# Designing a minibinder for a bacteriocin immunity protein

Target, the bacteriocin immunity protein of Ligilactobacillus equi: MKHEERLAELNNKLGAFYEALDNETAQALVREAYYQINQGSPQANYHAIPQAMQELKRGLGTLSMRRANYLTGQSALLWRELEPYTRQSFLQNIGLARGYFG

Starting binder: MSEAAKAAEGFAKLVVKRPEESQKKIIKKLMKAKDKPPDEAIKALYEAAEEEGLSLDVVKEIEKLIKKGKSSFFDILMLFLYFLEKLKKQ

This is the structural model for those sequences.
Amino acid sequence: MKHEERLAELNNKLGAFYEALDNETAQALVREAYYQINQGSPQANYHAIPQAMQELKRGLGTLSMRRANYLTGQSALLWRELEPYTRQSFLQNIGLARGYFG
Amino acid sequence: MSEAAKAAEGFAKLVVKRPEESQKKIIKKLMKAKDKPPDEAIKALYEAAEEEGLSLDVVKEIEKLIKKGKSSFFDILMLFLYFLEKLKKQ
Repeated sequence: MKHEERLAELNNKLGAFYEALDNETAQALVREAYYQINQGSPQANYHAIPQAMQELKRGLGTLSMRRANYLTGQSALLWRELEPYTRQSFLQNIGLARGYFG
Repeated sequence: MSEAAKAAEGFAKLVVKRPEESQKKIIKKLMKAKDKPPDEAIKALYEAAEEEGLSLDVVKEIEKLIKKGKSSFFDILMLFLYFLEKLKKQ
């Protein structure tokens, strides 16, 4: 299993999403998620992914309830590519989270 | 903190002291380089620092990390942006 390759894929998607956003609050949420999964050792970064992505989704959801349409064509498409990373089952399937059998 | 995070924070501490317009120029140049090969990204980093009058000591450390394969330029760039934001809010 190549955690570095899978993390690099996630990082690339986060970067593209960051660039496509034109909302500063949403961009700050992406910067926070990126920090959580990249500021530490490889093991700490790997283990931070589920919570970091769940927190990103929560923050974007909160922003959506208070502001109209911060996701546009490109950023909406990129979010659809990122949303699976917020789900434990998806992360387990691609090797970025520990399976249910521990 | 990782070596990449420490280097990114060090660079952000230099950049935050520059006028806002200088900070924007640095960010723009680095963002244009985010998908470039390592040598081109390193060149953009040096150019951004030189053009805006920054010390090159931290840039040399970032270059070493990238050349050793320890960190990608993009990883360092995103960490830099995070730290720059936090320092500006202090």

Structures and binding effects here are computational predictions, with no experimental measurements behind them.

## Helix 1 and helix 5

The first design makes the swap A5T in helix 1 of the starting binder, our initial template, where alanine rests against target Q39. The modelled interface deteriorates. No reliable pose emerges, perhaps because a branched side chain needs more room and suits a helix less well.

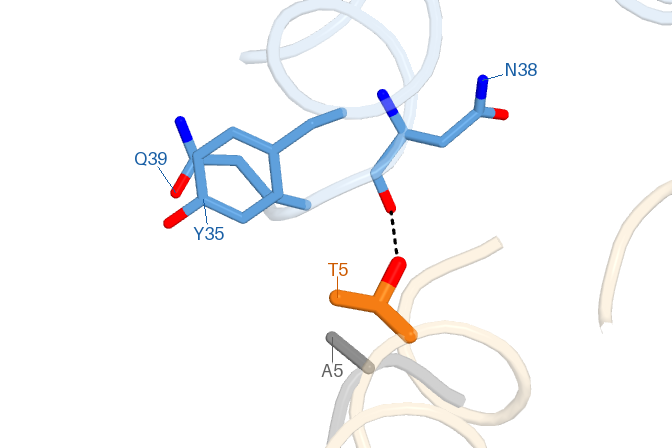
A5T near target Y35, N38 and Q39, with the old side chain gray, the new one orange and target residues blue. The close-ups each come from a single predicted structure, whose polar contacts are dashed; the text goes by what most predictions agree on, which may be fewer bonds.

M78L/E85D alters helix 5, where M78 lies against target Y18 and Y34, and E85 forms a salt bridge with target R31. This design is predicted to bind worse. Its placement is uncertain; both replacements are shorter, so either might fall short of its partners.

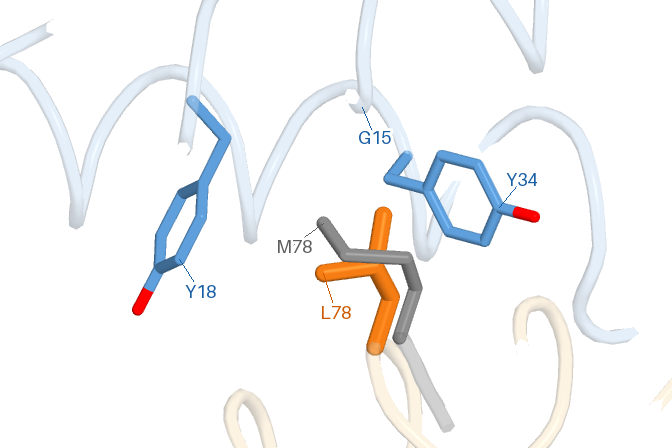
M78L beside target G15, Y18 and Y34.

M78L/Y82A pairs the same leucine with a swap of the tyrosine that spans target R31, E32 and Y35. A weaker binder is expected. The model cannot dock it convincingly. Losing the broad ring is a plausible cause, though M78L may contribute.

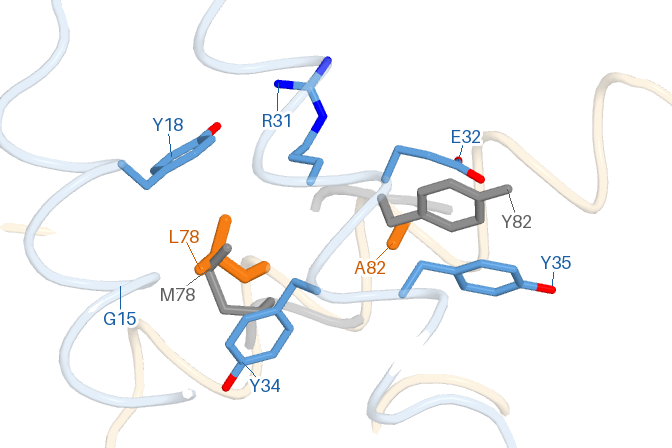
M78L/Y82A with target Y18, R31, E32, Y34 and Y35.

L79K/L81M replaces leucines that touch target Y35 and Y18, respectively. Predicted binding is about unchanged, and the template stays. K79 keeps Y35 and reaches target N38, hydrogen bonding to its backbone, while M81 shifts to target R31. Binder S2 loses its hold on target Q39 and G40, so gains and losses may cancel.

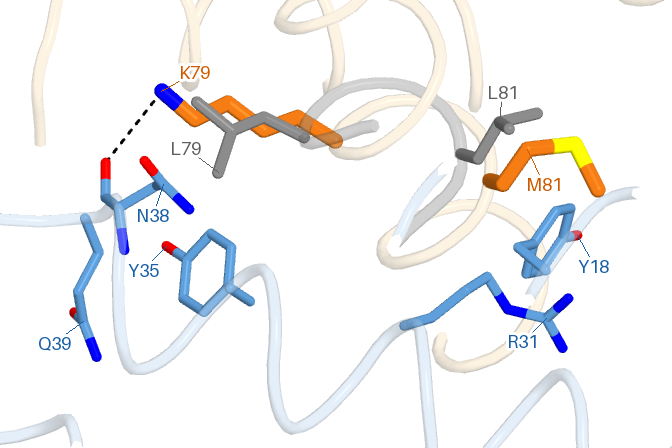
L79K/L81M among target Y18, R31, Y35 and N38.

M1S/Y82G changes a terminal methionine that only grazes target Q39, and the tyrosine lying across target R31, E32 and Y35. The modelled interface gets worse, with no dependable pose. Glycine is the likelier culprit, since it removes the ring and tends to destabilize helices.

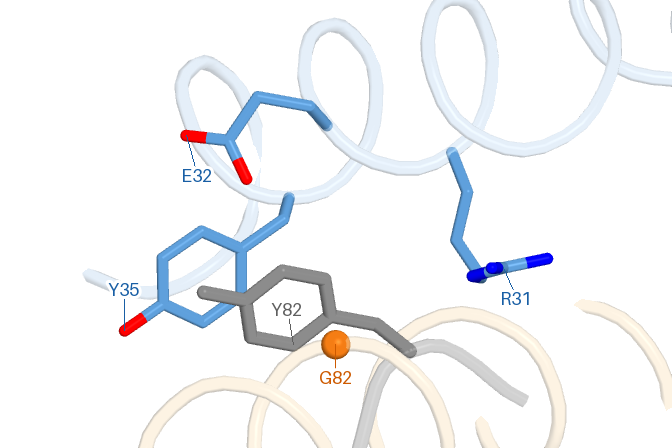
Y82G opposite target R31, E32 and Y35.

In F74W/Y82L, that tyrosine changes along with a phenylalanine sitting against target G15. The design is predicted to bind worse and finds no settled position. Tryptophan may be too bulky, or leucine may cover less surface than tyrosine.

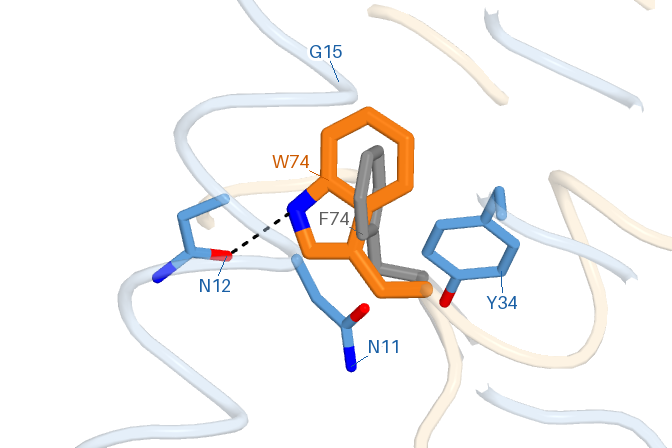
F74W near target N11, N12, G15 and Y34.

## Around target Y34 and E19

D75N converts an aspartate that hydrogen bonds to target Y34 into its neutral amide. The modelled interface improves greatly, and this design becomes the template. N75 makes the same bond, so the contacts alone do not explain the gain. A neutral group probably costs less to withdraw from water than a carboxylate.

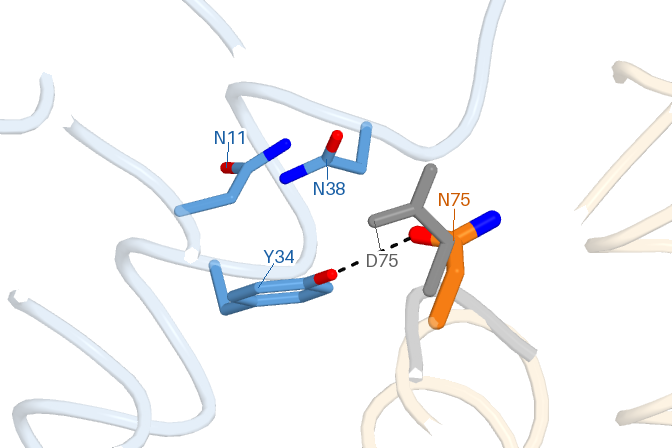
D75N beside target N11, Y34 and N38.

K34R, in binder helix 2, replaces a lysine that both touches target E19 and forms a salt bridge with it. The design is expected to be a weaker binder. Arginine keeps both interactions, and binder D35 no longer sits near the like charge of E19, so the contacts leave the loss unexplained.

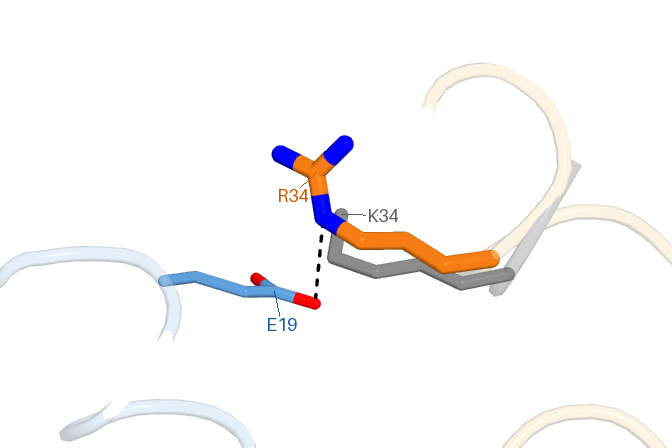
K34R facing target E19.

## Along target helix residues 31 to 38 and the adjoining loop

L79A/E85L swaps the leucine now nestled against target Y35, N38 and Q39, and the glutamate paired with target R31. Predicted binding is far worse. No trustworthy pose remains. Alanine could leave a gap and leucine cannot form a salt bridge, but their effects are inseparable here.

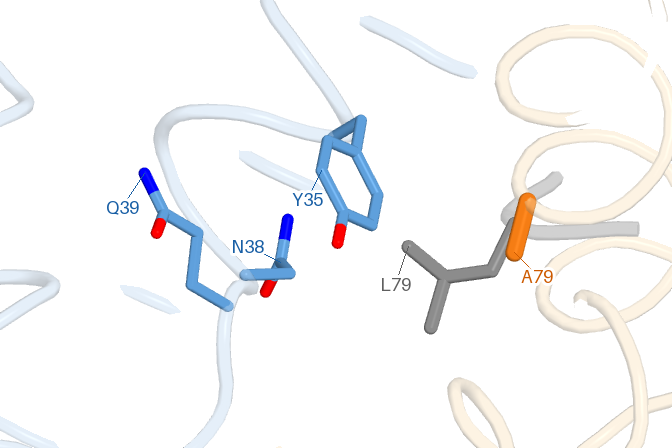
L79A near target Y35, N38 and Q39.

A5M/L81V changes the alanine against target Q39 and the leucine against target Y18. The modelled interface deteriorates sharply, leaving the docking uncertain. Methionine may crowd position 5, while valine shortens the reach of position 81.

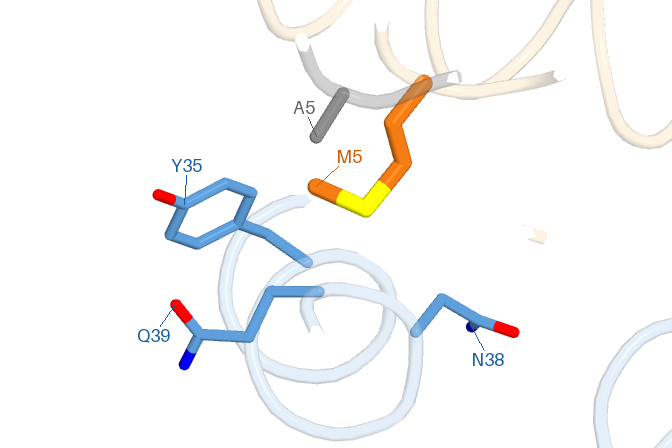
A5M beside target Y35, N38 and Q39.

A5D puts a carboxylate in place of the methyl group touching target Q39. A much weaker binder is expected. Without a reliable pose the reason is an inference: as with threonine, there may be too little room, and burying a charge would add a cost.

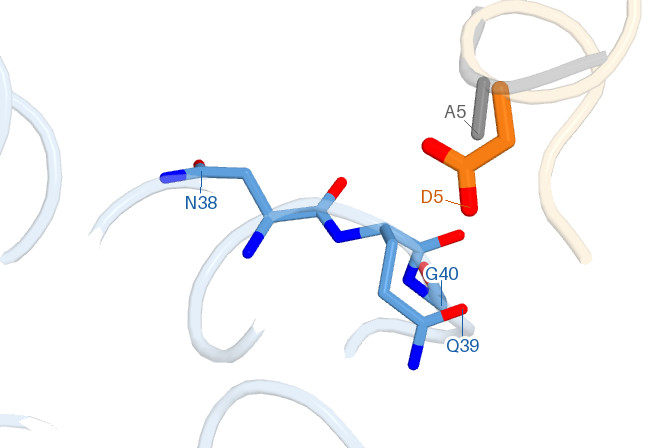
A5D laid onto the earlier design's pose, with target N38, Q39 and G40.

K86I replaces the lysine that forms a salt bridge with target E32. The design is predicted to bind worse. I86 makes no lasting target contact. Binder Y82 gains a hydrogen bond to E32 and binder M31 meets target E19, but these apparently do not repay the lost charge pair.

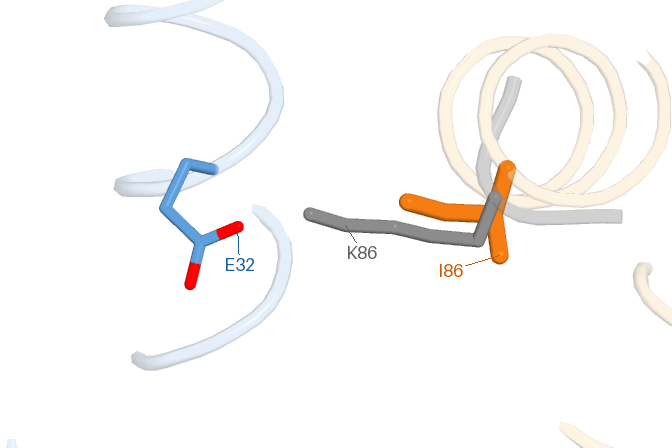
K86I opposite target E32.

A5K/F74Y alters the alanine at target Q39 and the phenylalanine now touching target G15 and Y34. Predicted binding falls steeply, and no clear pose is found. Lysine fits the pattern of larger residues faring poorly at position 5, though the added hydroxyl at 74 could also interfere.

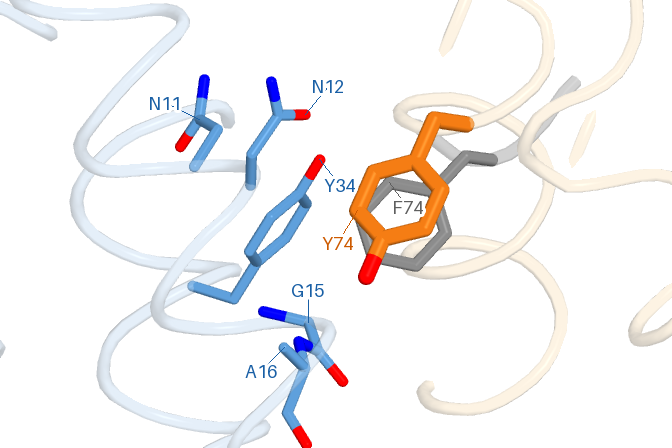
F74Y among target N11, N12, G15 and Y34.

N75L/Y82K swaps the asparagine bonded to target Y34 and the ring covering target R31, E32 and Y35. The modelled interface is much worse, with no credible placement. Leucine cannot make that hydrogen bond, and lysine lacks a flat aromatic face; either could account for the result.

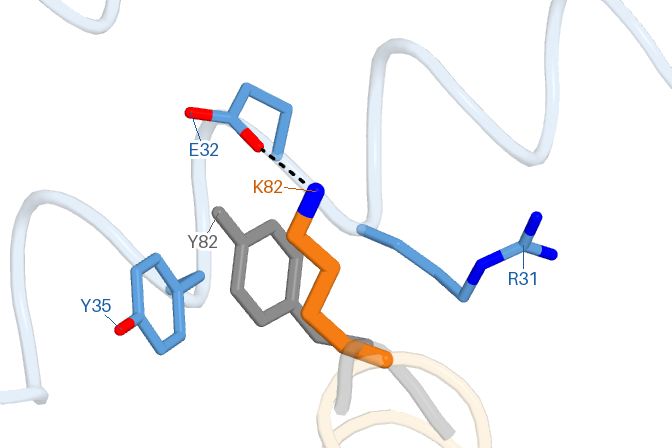
Y82K near target R31, E32 and Y35.

L79V/L81I changes the leucine against target Y35, N38 and Q39 and the one against target Y18. This is expected to be a far weaker binder. Its pose is unresolved. Since lysine and methionine were tolerated together here, reach and branching near the backbone may matter more than hydrophobicity alone.

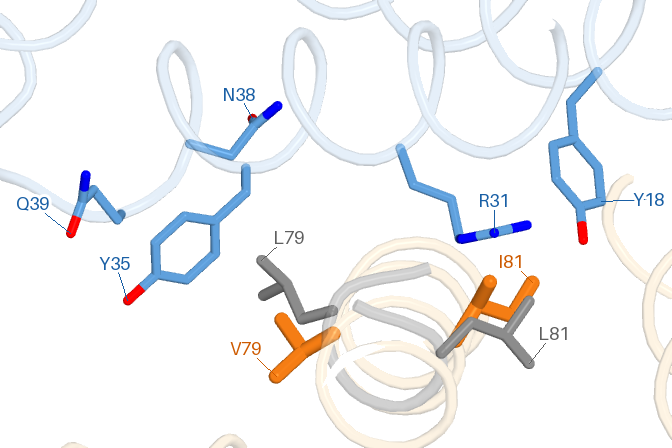
L79V/L81I with target Y18, R31, Y35, N38 and Q39.

## The binder's N-terminus, helix 5 and outlying positions

S2N/M78F replaces the serine that hydrogen bonds to the backbone of target Q39 and touches G40, plus the methionine against target Y18 and Y34. The design is predicted to bind far better and becomes the template. N2 hydrogen bonds to the backbone of target N38, Q39 and G40, while F78 adds target G15 to the tyrosine contacts.

Elsewhere, binder M31, F74 and L79 gain contacts with target E19, N11 and Y34, respectively, and binder K34 loses its packing on E19 while keeping the salt bridge. The amide seems to suit the loop's backbone, and the ring to fill the space over glycine, but neither swap can be credited alone.

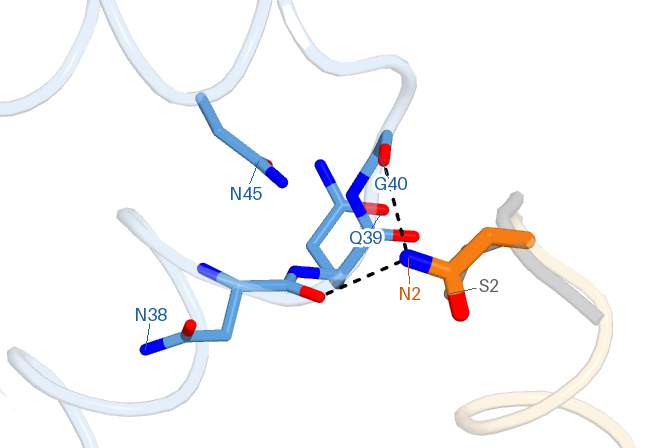
S2N beside target N38, Q39, G40 and N45.

E20P/K64E changes residues in binder helices 2 and 4, neither in steady contact with the target. The modelled interface improves, and both swaps join the template. The new residues also stay clear of the target, so contacts offer no explanation. Proline near the start of helix 2 might stiffen the fold, or the glutamate might alter the binder's own charge interactions.

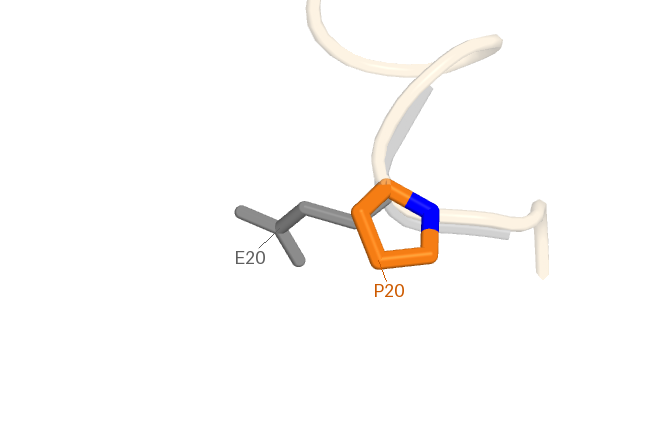
E20P, with no target residue close enough to be drawn.

I42L/F74N combines a helix 3 position without steady target contact and the phenylalanine now against target N11, N12 and Y34. Predicted binding holds about level, and the template is kept. L42 stays out of contact, N74 only brushes Y34, binder L79 loses Y34, and the salt bridge from binder K86 to target E32 disappears. The contacts do not explain this tolerance, but the ring at 74 appears dispensable in this setting.

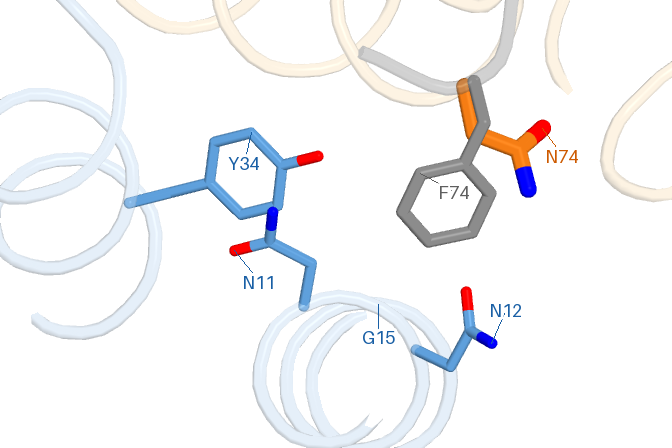
F74N near target N11, N12, G15 and Y34.

N2H replaces the asparagine bonded to the backbone of target N38, Q39 and G40. The design is predicted to bind much worse and has no reliable pose. A rigid imidazole probably cannot match the backbone bonding available to the smaller serine or asparagine.

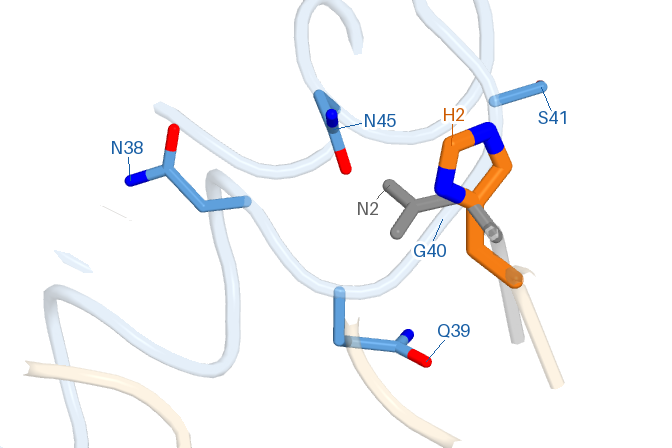
N2H beside target N38, Q39, G40 and N45.

## What the target wants from a binder

The best design carries S2N/E20P/K64E/D75N/M78F. Its interface is modelled with confidence, and it is expected to be a far stronger binder than the start.

Its sequence: MNEAAKAAEGFAKLVVKRPPESQKKIIKKLMKAKDKPPDEAIKALYEAAEEEGLSLDVVKEIEELIKKGKSSFFNILFLFLYFLEKLKKQ

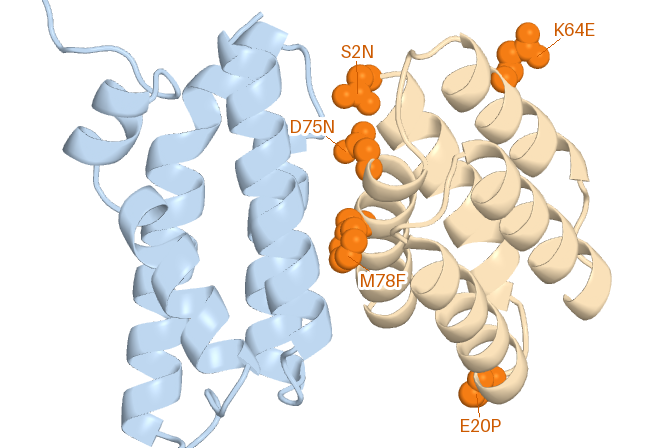
The final complex, with the target pale blue, the binder pale orange and side chains that differ from the start as orange spheres.

The predictions favor a binder whose helix 5 covers the target's tyrosines: F78 against Y18 and Y34, Y82 and F83 against Y35, and side chains with enough reach, such as leucine, at 79 and 81. Much of this evidence comes from paired swaps, and F83 was never varied. The clearest single gain is neutral asparagine at binder position 75, hydrogen bonded to target Y34.

At the target's N38 to G40 stretch, the models favor asparagine at binder position 2 and a small alanine at 5. Around the rim they favor lysines at 34 and 86, paired with target E19 and E32, and keeping binder E85 near target R31, although that salt bridge is absent from the final model. Binder P20 and E64 appear to help as a pair, without touching the target.

The predictions argue against histidine at binder position 2, anything larger than alanine at 5, arginine at 34 and isoleucine at 86. More tentatively, they disfavor enlarging F74, putting leucine at 75 or 78, placing short or beta-branched residues at 79 and 81, and removing the ring at 82.